# Reading a nanobody interface with GVINP1

The target was human interferon-induced very large GTPase 1 (GVINP1).

Target sequence: DKRLFVLSILGLQSSGKSTVLNALFGLQFTVSAGKCTQGAYMQLLKVEETFTEELGFDFVLAVDTEGLRAPEHSNKSKDRDNELVTFVIGLANLTLINIFGENPSEMQDILQIVVQAFLRMKQVKIFPSCLFVHQNVGEATATDQTMDGRRRLEQKLDEMAAIAAEQEQCLDVTCFSDVIRFDVNTHVYYFAHLWDGNPPMAPPNPRYSHNVQQLKSRILMTATQESRGNIMKISDVKSRVQ

Starting nanobody sequence: QVQLVESGGGVVQPGRSLRLSCAASGSIFSITAMYWYRQAPGKQRELVALISISGKFQNYADSVKGRFTISRDNSKNTMYLQMNSLKPEDTAVYYCAAGFSWEYGDNFEYWGQGTQVTVSS

Every structure and binding outcome described here came from computation, not from experiment.

## CDR2 and the edge of CDR3

Trial 1 made two mutations in the nanobody, I51H in CDR2 and E103N in CDR3 (numbered sequentially along the chain). Binder I51 had only grazed target F51, and binder E103 had only grazed target K216. The pair was predicted to be severely damaging, so the starting design remained the running best. The variant could not be placed reliably on the target. Such faint contacts did not explain so large a loss, and neither mutation could be blamed alone.

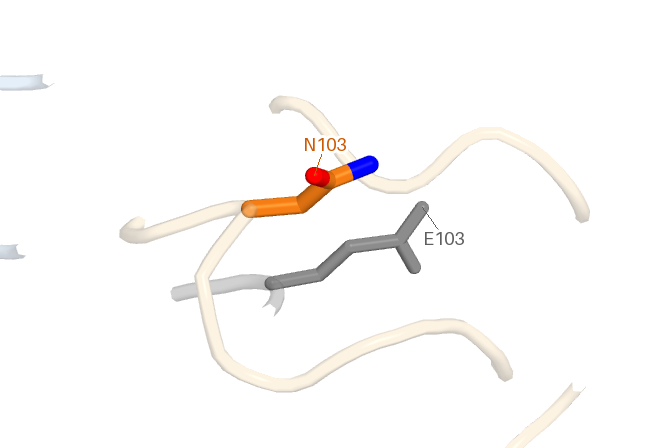
Close-up of E103N with the earlier binder overlaid on the new pose, the old side chain gray and the new one orange; target residues, blue in these close-ups, are too distant to appear here. Only one of the repeated predictions is pictured each time, with dashes for its possible hydrogen bonds; the discussion ignores those that don't recur across predictions.

Trial 2 combined I51V, at the position skimming target F51, with N107H. Binder N107 had rested against target Q28 and formed a hydrogen bond with it. This variant was expected to be a stronger binder and became the running best. V51 still only brushed target F51, while H107 made no lasting contact with the target, so the contacts offered no explanation for the gain.

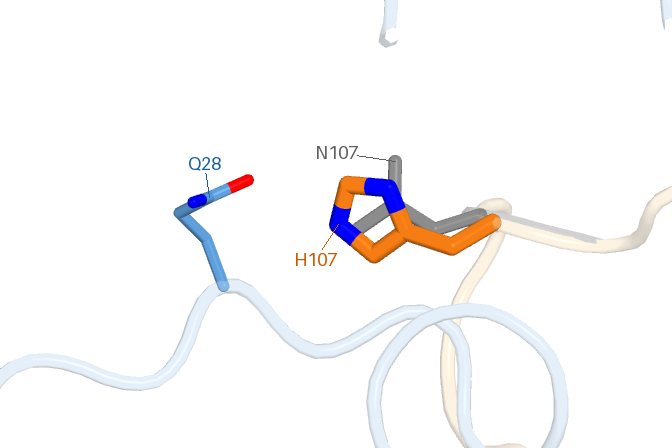
The N107H mutation, shown with target Q28.

Trial 3 paired the reversal V51I with S54N. Binder V51 had been marginal to the interface, whereas S54 had hydrogen-bonded to target E54 through both its backbone and its side chain. The mutations were predicted to destabilize the complex greatly and were dropped. No dependable binding arrangement emerged. Because isoleucine at position 51 had been compatible with the starting interface, suspicion fell on S54N, whose longer amide may not have reproduced the geometry of the serine hydroxyl.

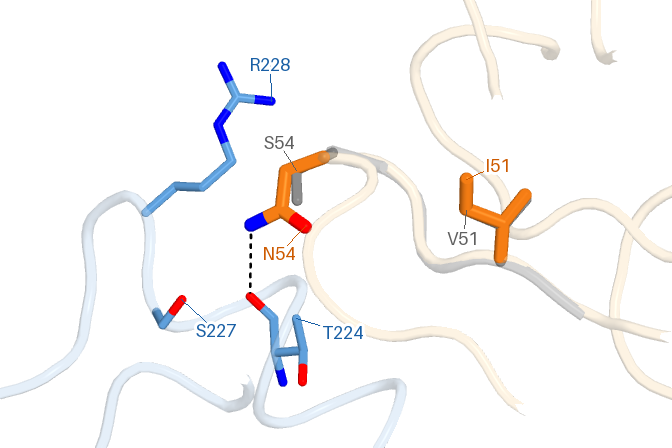
S54N and V51I, with the earlier binder overlaid on the new pose and target T224, S227 and R228 drawn.

Trial 4 made the single mutation S52N. Binder S52 had lain against target F51 while hydrogen-bonding to target E54. The change was predicted to diminish binding sharply, and the serine stayed. The variant had no well-defined position on the target. Asparagine can also donate hydrogen bonds, so the likely problem was fit: it needs more room than serine and holds its polar atoms farther from the backbone.

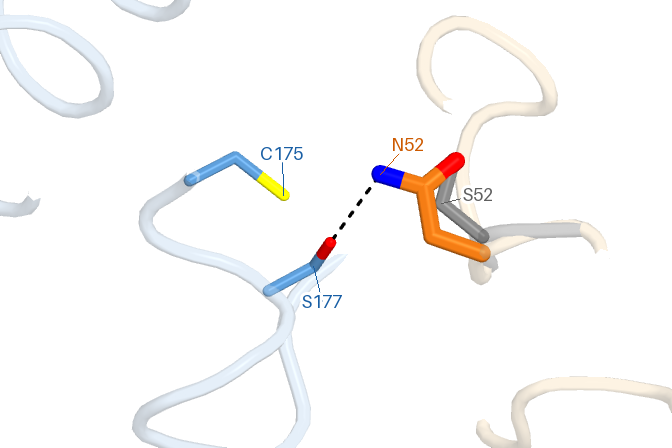
S52N, with the earlier binder overlaid on the new pose and target C175 and S177 drawn.

Trial 5 introduced T32H in CDR1 and I53H in CDR2. Binder T32 had made no consistent target contact, and I53 had used its backbone to hydrogen-bond to target E54. The histidines were predicted to be tolerated, with about no change overall, and were not carried forward.

H53 hydrogen-bonded to target E54 and leaned on both it and target L220, while H32 lightly met target Q213 and K216. Binder S27 and I31 gained contacts, but binder I28 lost target Q213, binder L50 lost target T50, and binder S54 lost its backbone bond to target E54. The gains and losses plausibly cancelled.

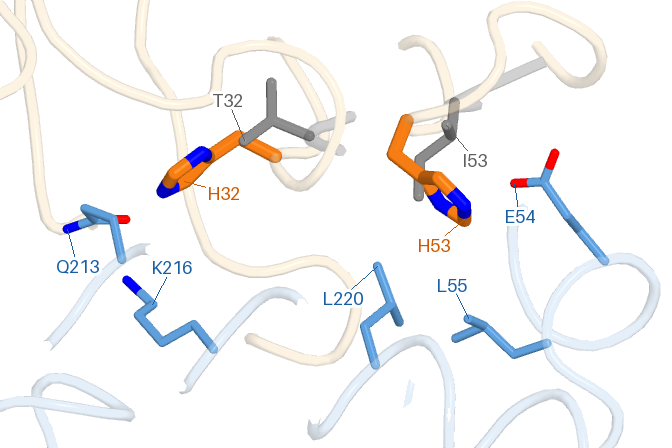
I53H and T32H, shown with target E54, L55, Q213, K216 and L220.

Trial 6 tested S54G alone, removing the binder hydroxyl that had bonded to target E54 alongside the backbone. The result was expected to be a far weaker binder, leaving the running best unchanged. No trustworthy model of the complex was obtained. Glycine keeps its backbone donor, so the loss suggested that the hydroxyl mattered, or that extra flexibility unsettled the loop. Together with trial 3, it pointed to a need for serine's particular size and chemistry.

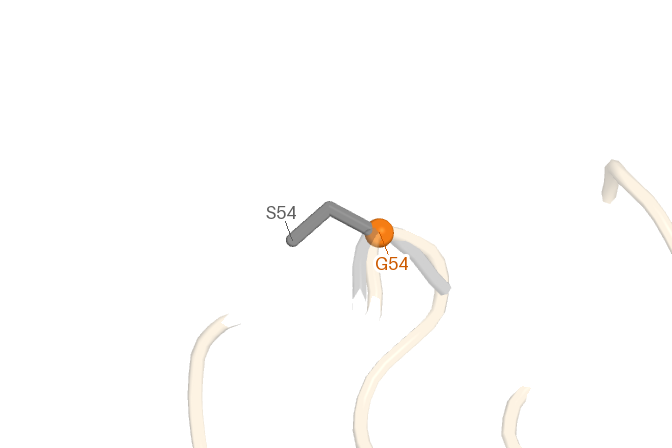
S54G, with the earlier binder overlaid on the new pose and no target residue near enough to draw.

Trial 7 shortened a hydrophobic side chain with L50V. Binder L50 had nestled against target E48, T50 and F51. Losing the leucine was predicted to be very harmful, and the mutation was discarded. The nanobody's placement became uncertain. Valine is shorter and branches closer to the backbone, so it probably could not cover the same patch. A chemically conservative mutation can still be a large change in shape.

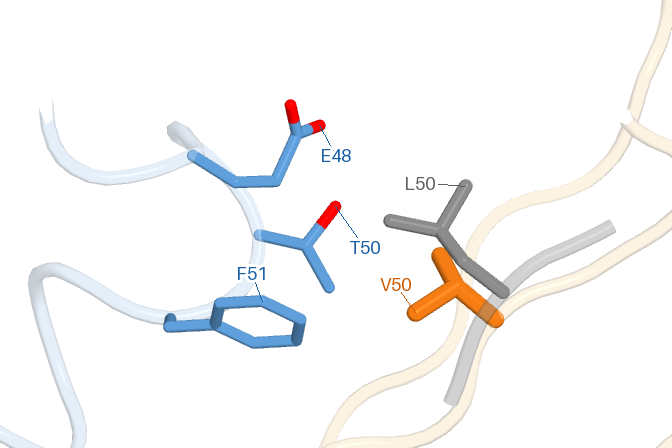
The L50V mutation, shown with target E48, T50 and F51.

## CDR1 and the target helix around Q213

Trial 8 changed CDR1 with I28L and T32Y. Binder I28 had sat against target Q213, while T32 had lacked a regular partner. Together the mutations were predicted to stabilize the complex, and both joined the running best.

L28 kept the contact with target Q213, and Y32 both pressed against that glutamine and hydrogen-bonded to it. Binder I31 now reached target K216 and L220, and binder F100 also reached L220. Tyrosine offers a broad ring tipped with a hydroxyl, which may have bridged a gap that threonine could not and that histidine had hardly spanned. Its contribution was not separated from that of I28L, however.

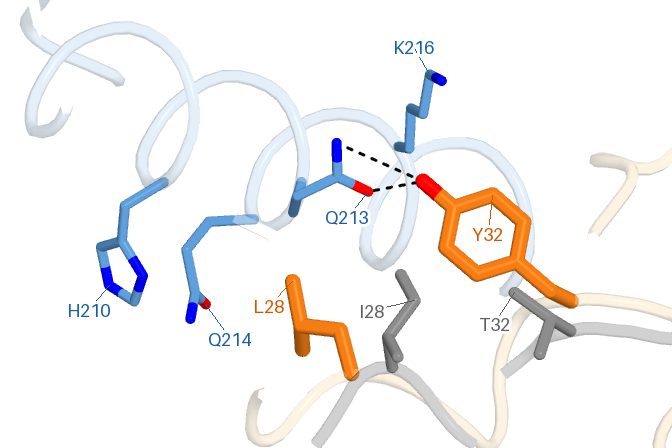
I28L and T32Y, shown with target H210, Q213, Q214 and K216.

Trial 9 brought together I31N and, in CDR2, N59T. Binder I31 had covered target K216, S217 and L220, and binder N59 had touched target T50. This combination was predicted to diminish binding and was set aside.

Both new residues formed hydrogen bonds, N31 to target S217 and T59 to target T50, and a few contacts appeared elsewhere. Yet the isoleucine's packing was gone, and binder L28 and Y32 both let go of target Q213. The new bonds probably could not repay that loss, since polar groups must give up bonds to water before they bond to a partner.

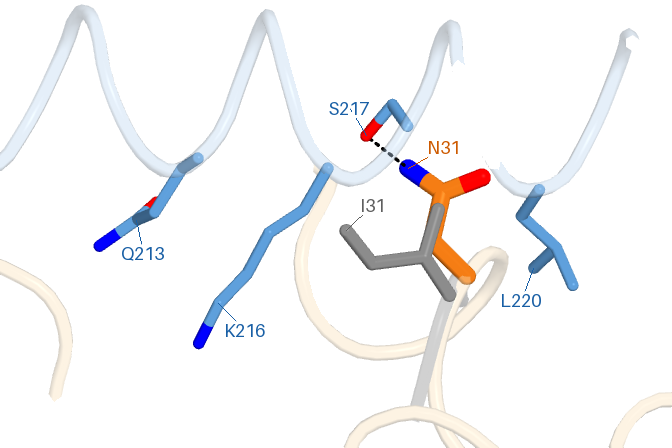
The I31N mutation, shown with target Q213, K216, S217 and L220.

## The base of CDR2 and the middle of CDR3

Trial 10 combined V51M with S101K. Binder V51 had skimmed target F51, and binder S101 had made only glancing contact with target V47, L55, F57 and L220. The pair was predicted to destabilize the complex severely, so neither was kept. There was no reliable pose in which to inspect new contacts. Lysine may have been a poor match for those hydrophobic neighbors, because burying an unpaired charge is costly, but the longer methionine could also have been responsible.

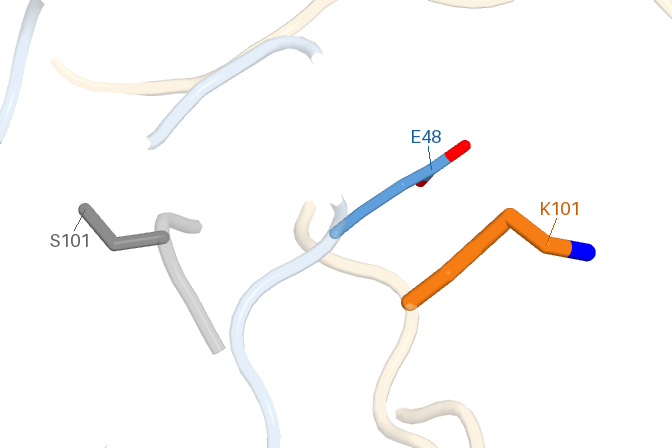
S101K, with the earlier binder overlaid on the new pose and target E48 drawn.

Trial 11 made V51Y alone, replacing the valine at the fringe of target F51. The tyrosine was predicted to be highly damaging, and valine was retained. Again the variant had no convincing placement. Residue 51 commonly points into the nanobody's own body, so a bulky ring may have distorted CDR2 and displaced its neighbors L50 and S52. That reading also fitted the histidine and methionine variants, although each had carried a second mutation.

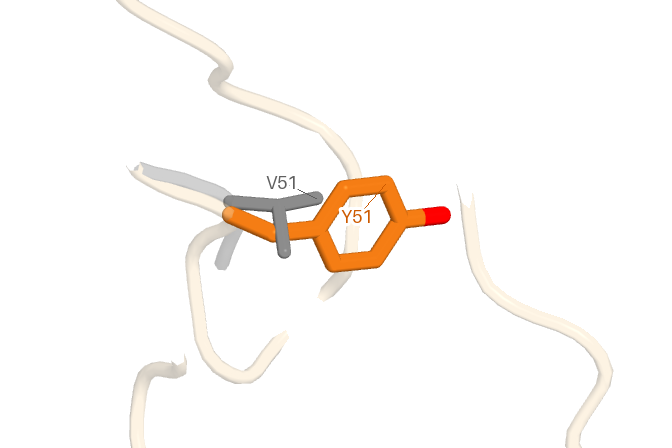
V51Y, with the earlier binder overlaid on the new pose and no target residue near enough to draw.

Trial 12 altered CDR3 with S101F and Y110S. Binder S101 had hardly engaged its hydrophobic surroundings, while Y110 had hydrogen-bonded to target Q213. The two mutations were predicted to boost binding, making this variant the running best.

F101 settled among target L55, F57, V60, I219 and L220, whereas S110 had no persistent contact. Binder Q1 gained a backbone hydrogen bond to target S209, binder L28 reached target Q214, and binder I53 reached target L220. Filling a hydrophobic pocket with an aromatic ring was the most plausible source of the gain, though Y110S might have contributed.

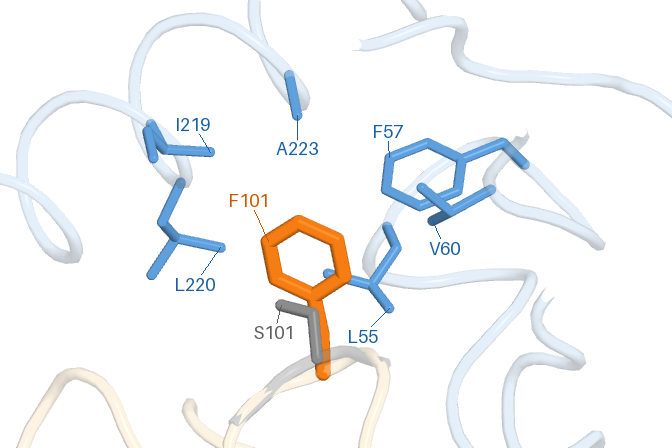
The S101F mutation, shown with target L55, F57, V60, I219, L220 and A223.

## Binder aromatics beside charged target residues

Trial 13 replaced two rings through F100D and Y104N. Binder F100 had lain along target K216 and L220, and Y104 against target E48. The variant was expected to be a weaker binder and was not adopted.

D100 formed a salt bridge with target K216, but N104 found no stable partner. Binder I31 and F101 picked up contacts, while Q1 and L28 lost theirs. An exposed charge pair may have been worth less than the aromatic packing given up, although the cost could not be divided between the mutations.

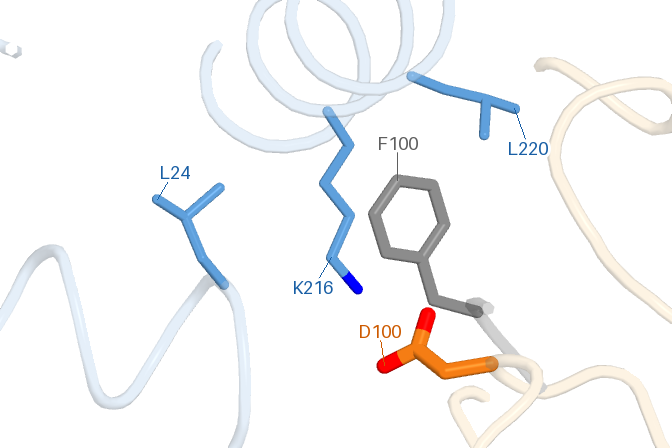
The F100D mutation, shown with target L24, K216 and L220.

Trial 14 made F57H and Y104H in the binder. Its F57 had rested on target E53 and E54, and its Y104 on target E48. The pair was predicted to be harmless but offered no clear advantage, so the running best stood.

H57 stayed against target E54 and added a hydrogen bond to it, while H104 only brushed target K46. Binder Q1 traded target S209 for contacts including target Q213 and K216, and binder L28 lost target Q214. The new polar contacts may have offset the reduced packing.

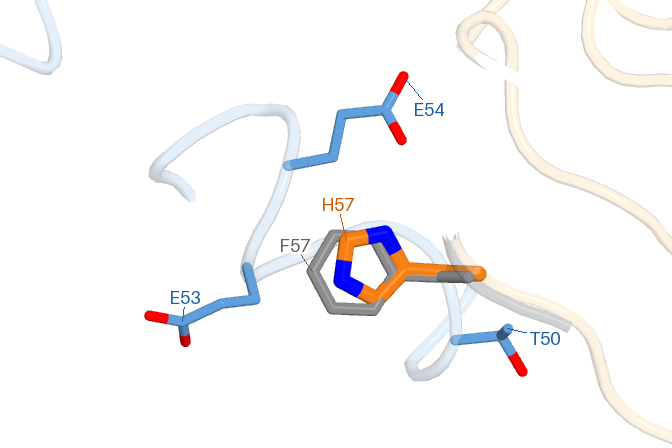
The binder mutation F57H, shown with target T50, E53 and E54.

## The whole interface

The best design overall came from trial 12 and carried I28L, T32Y, I51V, S101F, N107H and Y110S. It was expected to be a far stronger binder than the starting design, and its interface was modelled with confidence.

Final sequence: QVQLVESGGGVVQPGRSLRLSCAASGSLFSIYAMYWYRQAPGKQRELVALVSISGKFQNYADSVKGRFTISRDNSKNTMYLQMNSLKPEDTAVYYCAAGFFWEYGDHFESWGQGTQVTVSS

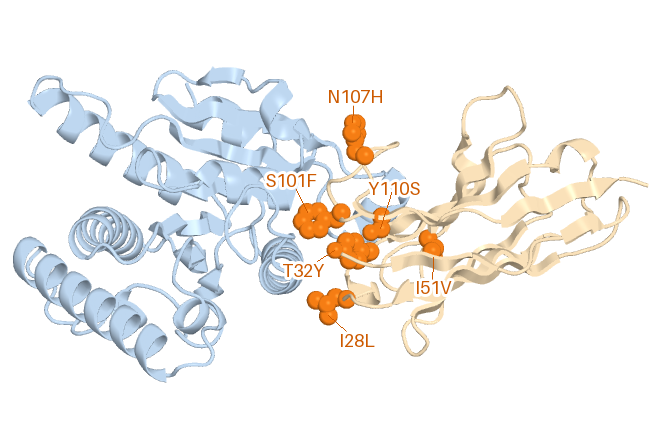
The whole final complex, with the target pale blue, the binder pale orange and the side chains that differ from the start as orange spheres.

Around target F51 and E54, the predictions favored a precisely fitted CDR2: leucine at binder position 50, a compact valine at 51, and small hydrogen-bonding serines at 52 and 54. For the hydrophobic surface around target V60, I219 and L220, they favored large aromatic side chains at binder positions 100 to 102, although W102, which also reached target L24 and F25, was never varied. Along the target helix from Q213 to L220, they favored aliphatic residues at binder positions 28 and 31 together with tyrosine at 32. Binder positions 57 and 104 appeared more forgiving, accepting histidines together.

The predictions argued against shortening binder L50, adding bulk at 51 or replacing either of the serines at 52 and 54. More tentatively, because the evidence came from paired mutations, they also disfavored a charge at 101 and trading hydrophobic packing at 31 or 100 for a hydrogen bond or salt bridge.